User: The target is the ascorbate-specific PTS system EIIA component from Bacillota.

Target sequence: MLLDRVTLEDIEVNLKAEDWREAIQMSARLLLERGAIKESYIDGMIQSVENNGPYIVIAKHIALAHTRPEFGVIHGGLTFATLADGVAFGSDMFDPVKLIITLAATDSESHLEVLSELAEVLMDEEKVTRLIEANSSQAFYDELTKEG

Starting nanobody, numbered sequentially along its chain: DVQLVESGGGLVQAGGSLRVSCAASGRGLGLLPMGWFRQAPGKEREFVAAINLFNGATYYADSVKGRFTISRDSAKNTVYLQMNSLKPEDTAVYYCAASVYFDLGEFGNPELLDYWGQGTQVTVSS

This is the structural model for those sequences.
Amino acid sequence: MLLDRVTLEDIEVNLKAEDWREAIQMSARLLLERGAIKESYIDGMIQSVENNGPYIVIAKHIALAHTRPEFGVIHGGLTFATLADGVAFGSDMFDPVKLIITLAATDSESHLEVLSELAEVLMDEEKVTRLIEANSSQAFYDELTKEG
Amino acid sequence: DVQLVESGGGLVQAGGSLRVSCAASGRGLGLLPMGWFRQAPGKEREFVAAINLFNGATYYADSVKGRFTISRDSAKNTVYLQMNSLKPEDTAVYYCAASVYFDLGEFGNPELLDYWGQGTQVTVSS
């Protein structure tokens, strides 16, 4: 399970991005640097939001940065980034975004599997608030992996 | 795989009400946006309503706002469309749809949808 394999190296806290494009670029950088995705995957996510609106904003304060794997997924990967000041993505109900989860999945089945794993975390509003407010990657990690 | 099955279509008089249902099966359904599209004879498929199954956020086409309500029963993985104050122009085949990768929200683009039901006919008589 991708969620079980998350380490401190997959977590960044309090990023400062000026807009939603920069937020996507910054939050996807770890996957790019480790070779999980190509630059074209980042470009594809931005283009998809430009063309289709802020489809990646899936809940209050939360974006799941992803697109179709043919844009440039090489290997599965999952990263978490919090945004220091929150960033508007254009979602009337859910802005500003404060947590970006970047997902690279090689196919639809892998994508749905990760969503199933994330659902328990993301539906717990108190846990999400504590994740967003974490002051360090270690604090974020401890909260993310805490049972219950 | 996600599978979508619509039910509840039928014939109703103008001004009446009808509820259609979409039962979904598969993994990850709690985070998938689901919604309703409709297609009248000779017309393109058009967006009607969408709901994010994770948090219940709802979106509506302007033509149905105030008359239609989308809702969900998460225990049954079922999305409903309650249609009130029906008009003859609401006559169409109603399709349930879901996207793996894209939100249906106010930007419901049918070309982005990965899964479609077979449709259920709604006919509103004058």

Model: Every structure and binding outcome discussed here is computed rather than measured.

User: Does Tyr101His in the binder increase binding, decrease it or leave it unchanged?

Model: It decreases predicted binding, so the starting design stays. Tyr101, in CDR3, rests against target His66, Arg68, Pro69 and His111. The histidine candidate has no reliable placement, perhaps because the smaller ring cannot span that patch.

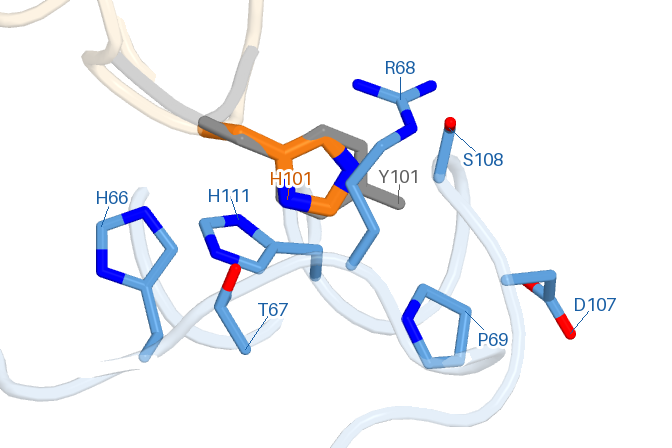
Tyr101His, with the old side chain gray, the new one orange and target residues, including His66, Arg68 and His111, blue. These views use one predicted model apiece and draw its polar contacts as dashes; the discussion ignores those that don't recur across predictions.

User: Do Ser99Gln and Leu112Tyr together make a better binder?

Model: Yes, a better one as modelled, and both carry forward. In CDR3, Gln99 grazes target Arg68, whereas serine had no steady contact. Binder Tyr112 keeps leucine's backbone hydrogen bond to that arginine and adds packing, which suits an aromatic ring. Binder Phe102 also takes over from Tyr101 in bonding to target His66. Neither substitution can be credited alone.

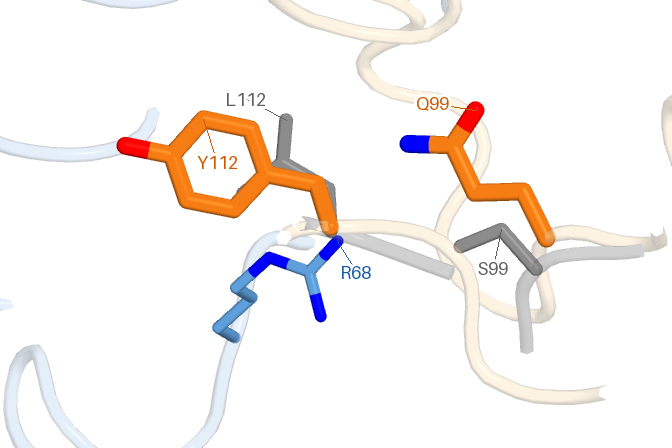
Ser99Gln and Leu112Tyr beside target Arg68, with the old binder laid onto the new pose.

User: Gain, loss or no change from Gly28Asn with Tyr101Leu?

Model: A predicted loss against the best design so far. Asn28, in CDR1, adds a backbone hydrogen bond to target Ser116, but Leu101 keeps only target His111, abandoning the loop from His66 to Pro69. Losing the ring is a plausible cause, though the two effects are not separated.

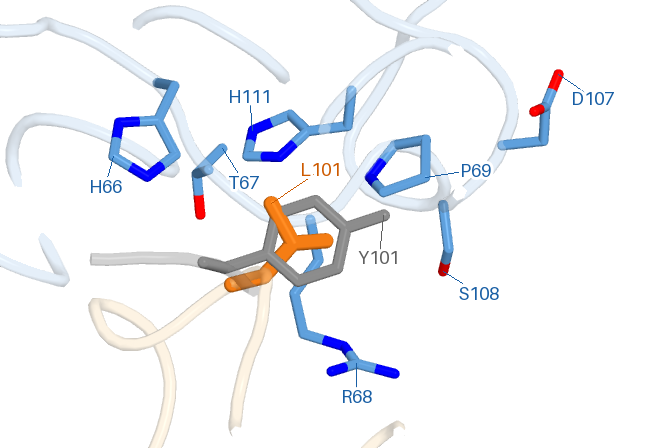
Tyr101Leu beside target His66, Arg68, Pro69 and His111.

User: How does Gly108Arg affect the thermodynamic favorability of binding?

Model: It is predicted to be about the same, and glycine stays. Neither residue at this CDR3 position makes steady contact with the target.

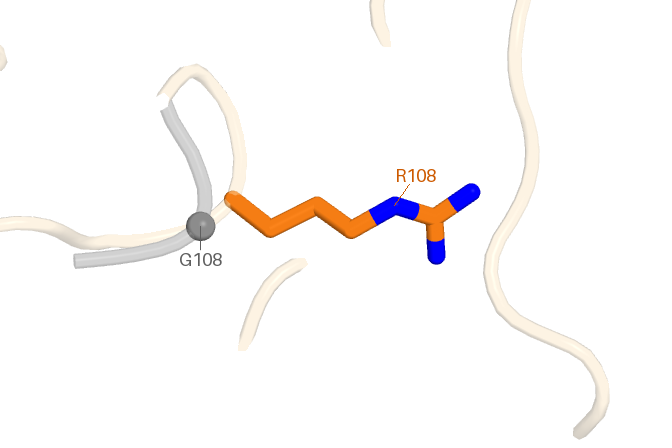
Gly108Arg, with no target residue near enough to draw.

User: Does Tyr101Asp improve complementarity at the interface?

Model: No, predicted binding worsens greatly, and the candidate cannot be placed with confidence. A short, charged side chain probably cannot replace tyrosine's broad contact with target His111 and the His66 to Pro69 loop.

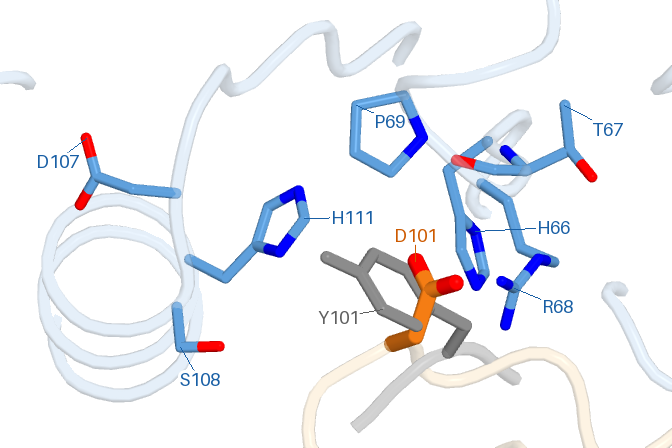
Tyr101Asp near target His66, Pro69 and His111.

User: Any binding benefit from Gly28Met?

Model: None, it is a predicted liability. Gly28 brushes target Leu112, Leu115 and Ser116. Methionine may crowd that helix, but there is no dependable pose to confirm it.

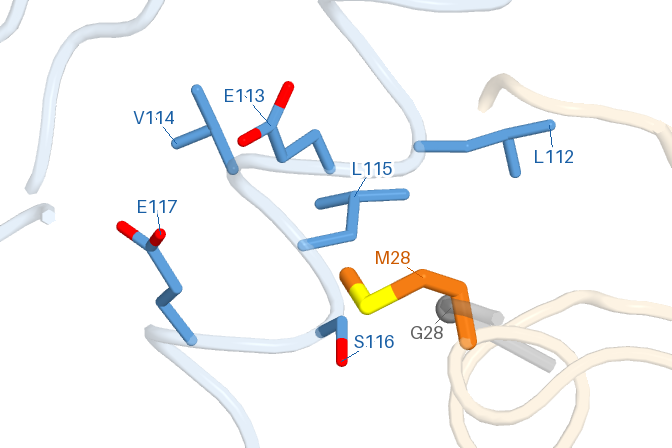
Gly28Met laid onto the earlier pose, near target Leu112, Leu115 and Ser116.

User: Is binding increased, decreased or unchanged by Arg27Asn?

Model: Decreased, in the prediction. Either residue at this CDR1 position only skims target Leu112 and Ser116, so the contacts do not explain the drop.

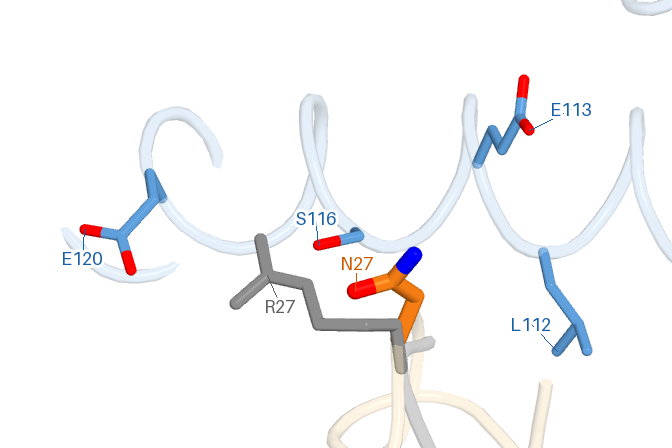
Arg27Asn near target Leu112, Glu113 and Ser116.

User: Does Leu104Ser make this a better binder?

Model: Yes, it is predicted to, and this becomes the best design so far. Leu104, in CDR3, leans on target Tyr55, while serine lightly touches target Ser48, Asn52 and Tyr55. Binder Tyr101 gains packing and a hydrogen bond to the backbone of target Ser108, and binder Asp103 reaches target Ser48, although binder Phe102 leaves target Leu115. The smaller residue may let the loop settle more favorably.

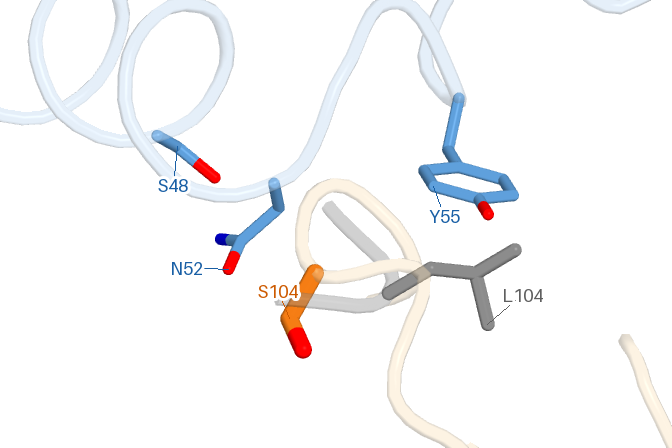
Leu104Ser beside target Ser48, Asn52 and Tyr55.

User: Gain, loss or no change from Val100Lys?

Model: A large predicted loss, with no trustworthy pose. Val100, in CDR3, nestles against target Ser108, His111 and Leu112, where a long, charged side chain probably fits poorly.

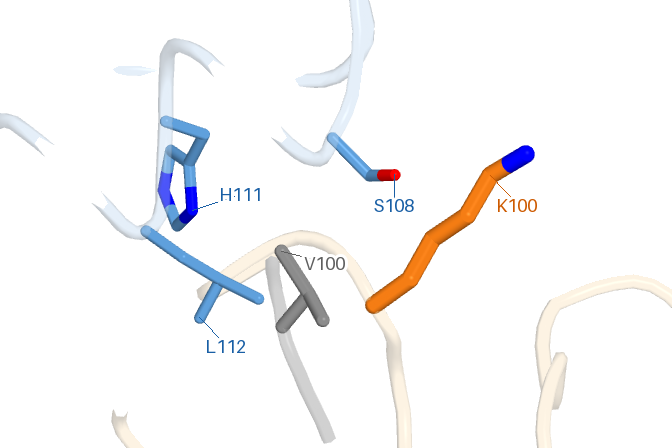
Val100Lys beside target Ser108, His111 and Leu112.

User: What does Tyr115Trp do to the favorability of binding?

Model: Computed favorability goes down sharply. Both rings at this CDR3 position meet target Leu112. Binder Phe54 gains contact with target Ile58, but binder Asp103 loses its backbone hydrogen bond to target His66. The bulkier ring may disturb the loop.

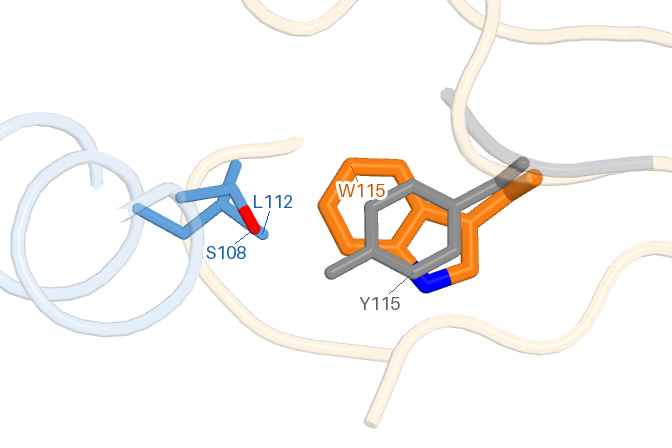
Tyr115Trp near target Ser108 and Leu112.

User: Does Gly30Val improve the fit with the target?

Model: Yes, modelled binding improves, and the substitution is kept. Gly30, in CDR1, has no steady contact, whereas valine just reaches target Ala119, and binder Phe54 now meets target Ile58. The extra nonpolar contact may help, as may a stiffer loop.

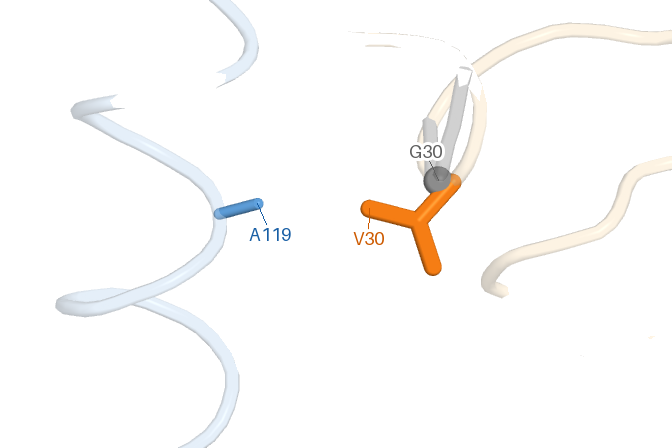
Gly30Val beside target Ala119.

User: Any benefit from Gly28Trp?

Model: None, it is expected to weaken binding. Tryptophan presses against target Leu112 and Ser116, which glycine only grazes, and binder Val100 gains a backbone hydrogen bond to target His111. These gains do not explain the decline. Since methionine also loses, the loop may need glycine's small size or flexibility.

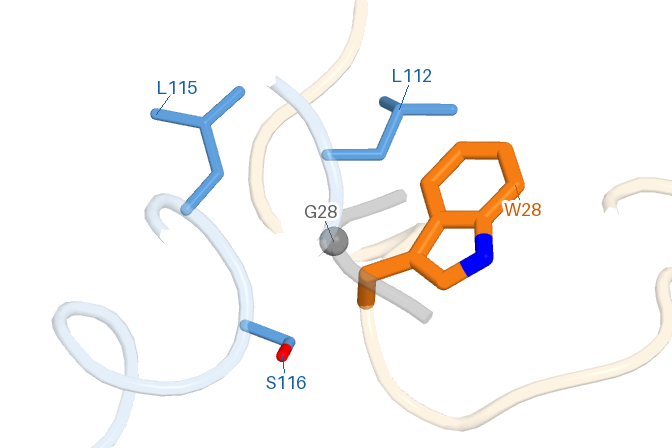
Gly28Trp near target Leu112, Leu115 and Ser116.

User: Does Ser104Leu increase binding, decrease it or leave it unchanged?

Model: It greatly decreases predicted binding. Leucine again lies against target Tyr55, but binder Tyr101 loses its hold on target Ser108, and binder Asp103 leaves target Ser48. New contacts elsewhere, including a hydrogen bond to target Asn52, apparently do not compensate. This reversal supports the idea that serine helps through its neighbors.

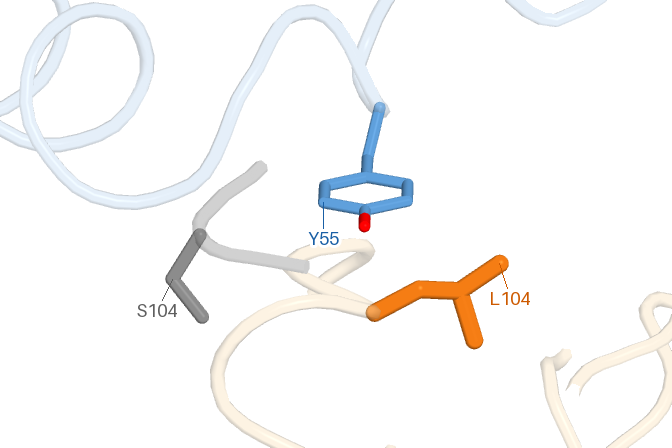
Ser104Leu beside target Tyr55, with the old binder laid onto the new pose.

User: Does Asn52Leu make the nanobody a better binder?

Model: No, a far worse one by prediction. Neither residue at this CDR2 position steadily touches the target, yet binder Phe54 loses target Leu122, binder Asn55 loses its hydrogen bond to target Ile58, and binder Tyr59 loses target Tyr55. Some contacts form elsewhere, but the clustered losses suggest that asparagine supports CDR2's shape.

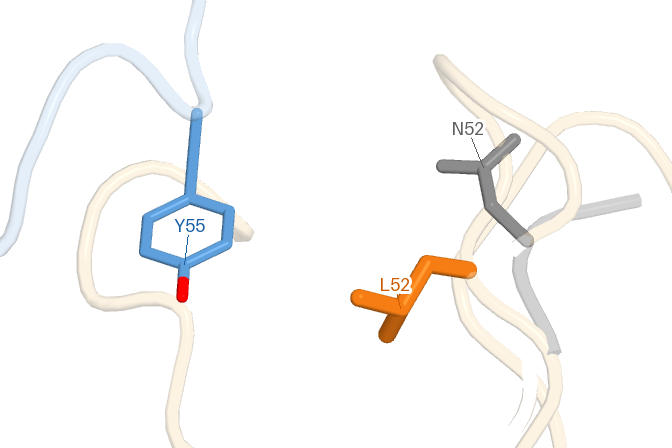
Binder Asn52Leu near target Tyr55.

User: Gain, loss or no change from Leu31Ile?

Model: A computed loss. Both isomers at this CDR1 position contact target Leu115 and Ala119, and binder Val100 even gains a backbone hydrogen bond to target His111. The contacts leave the result unexplained.

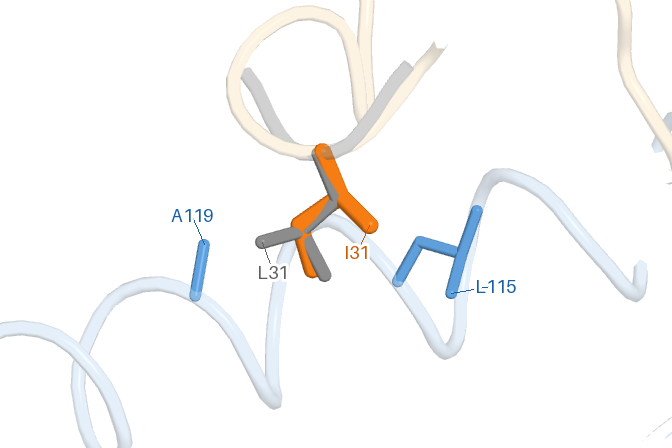
Leu31Ile beside target Leu115 and Ala119.

User: How is the favorability of binding affected by Val100Asp?

Model: It falls steeply in the prediction. Aspartate hydrogen-bonds to target Ser108 and, through its backbone, to target His111, but gives up valine's packing against target His111 and Leu112. Binder Tyr101 and Asp103 also lose target Ser108 and Ser48, respectively. With lysine faring badly too, this site seems to reject either charge.

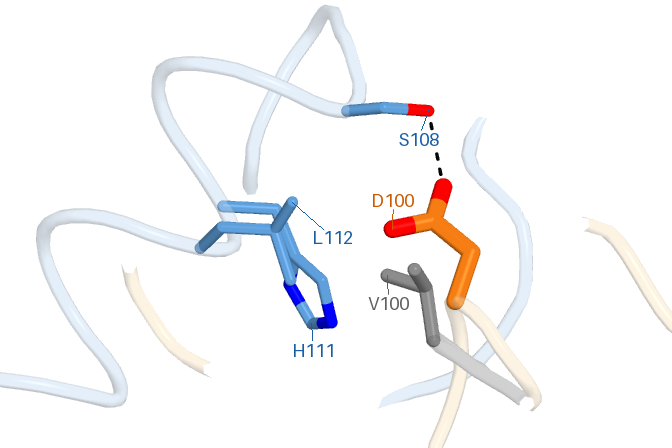
Val100Asp beside target Ser108, His111 and Leu112.

User: Which design is best overall?

Model: The one carrying Gly30Val, Ser99Gln, Leu104Ser and Leu112Tyr: DVQLVESGGGLVQAGGSLRVSCAASGRGLVLLPMGWFRQAPGKEREFVAAINLFNGATYYADSVKGRFTISRDSAKNTVYLQMNSLKPEDTAVYYCAAQVYFDSGEFGNPEYLDYWGQGTQVTVSS

It is predicted to bind far better than the start, with moderate confidence in the modelled interface.

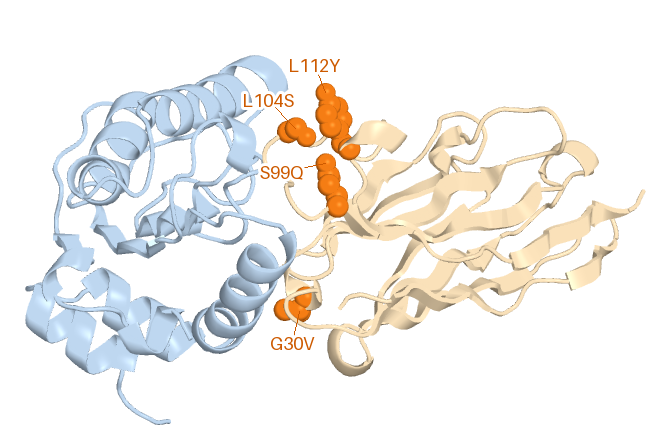
The final complex, with the target pale blue, the binder pale orange and the changed side chains as orange spheres.

User: What does this target want from a binder?

Model: The predictions favor a CDR3 with compact, nonpolar Val100 against target His111 and Leu112, Tyr101 spanning target Arg68, Pro69 and Ser108, and aromatic Phe102 against target Ile58, Leu64 and His66. Binder Asp103 hydrogen-bonds to target Ser48 and Thr67, and binder Asp114 forms a salt bridge with target Arg68.

Around that core, binder Leu31 covers target Leu115 and Ala119, binder Phe54 covers target Ile58, Leu122 and Met123, binder Asn55 bonds to the backbone of target Ile58, and binder Arg27 pairs with target Glu113. The roles of binder positions 54, 55, 102, 103 and 114 rest on contacts alone.

In the binder's supporting positions, the predictions favor Gly28, Val30, Asn52, Ser104 and Gln99 together with Tyr112. They disfavor charge at 100, smaller replacements for Tyr101, bulk at 28, leucine at 52 or 104, asparagine at 27, isoleucine at 31 and tryptophan at 115.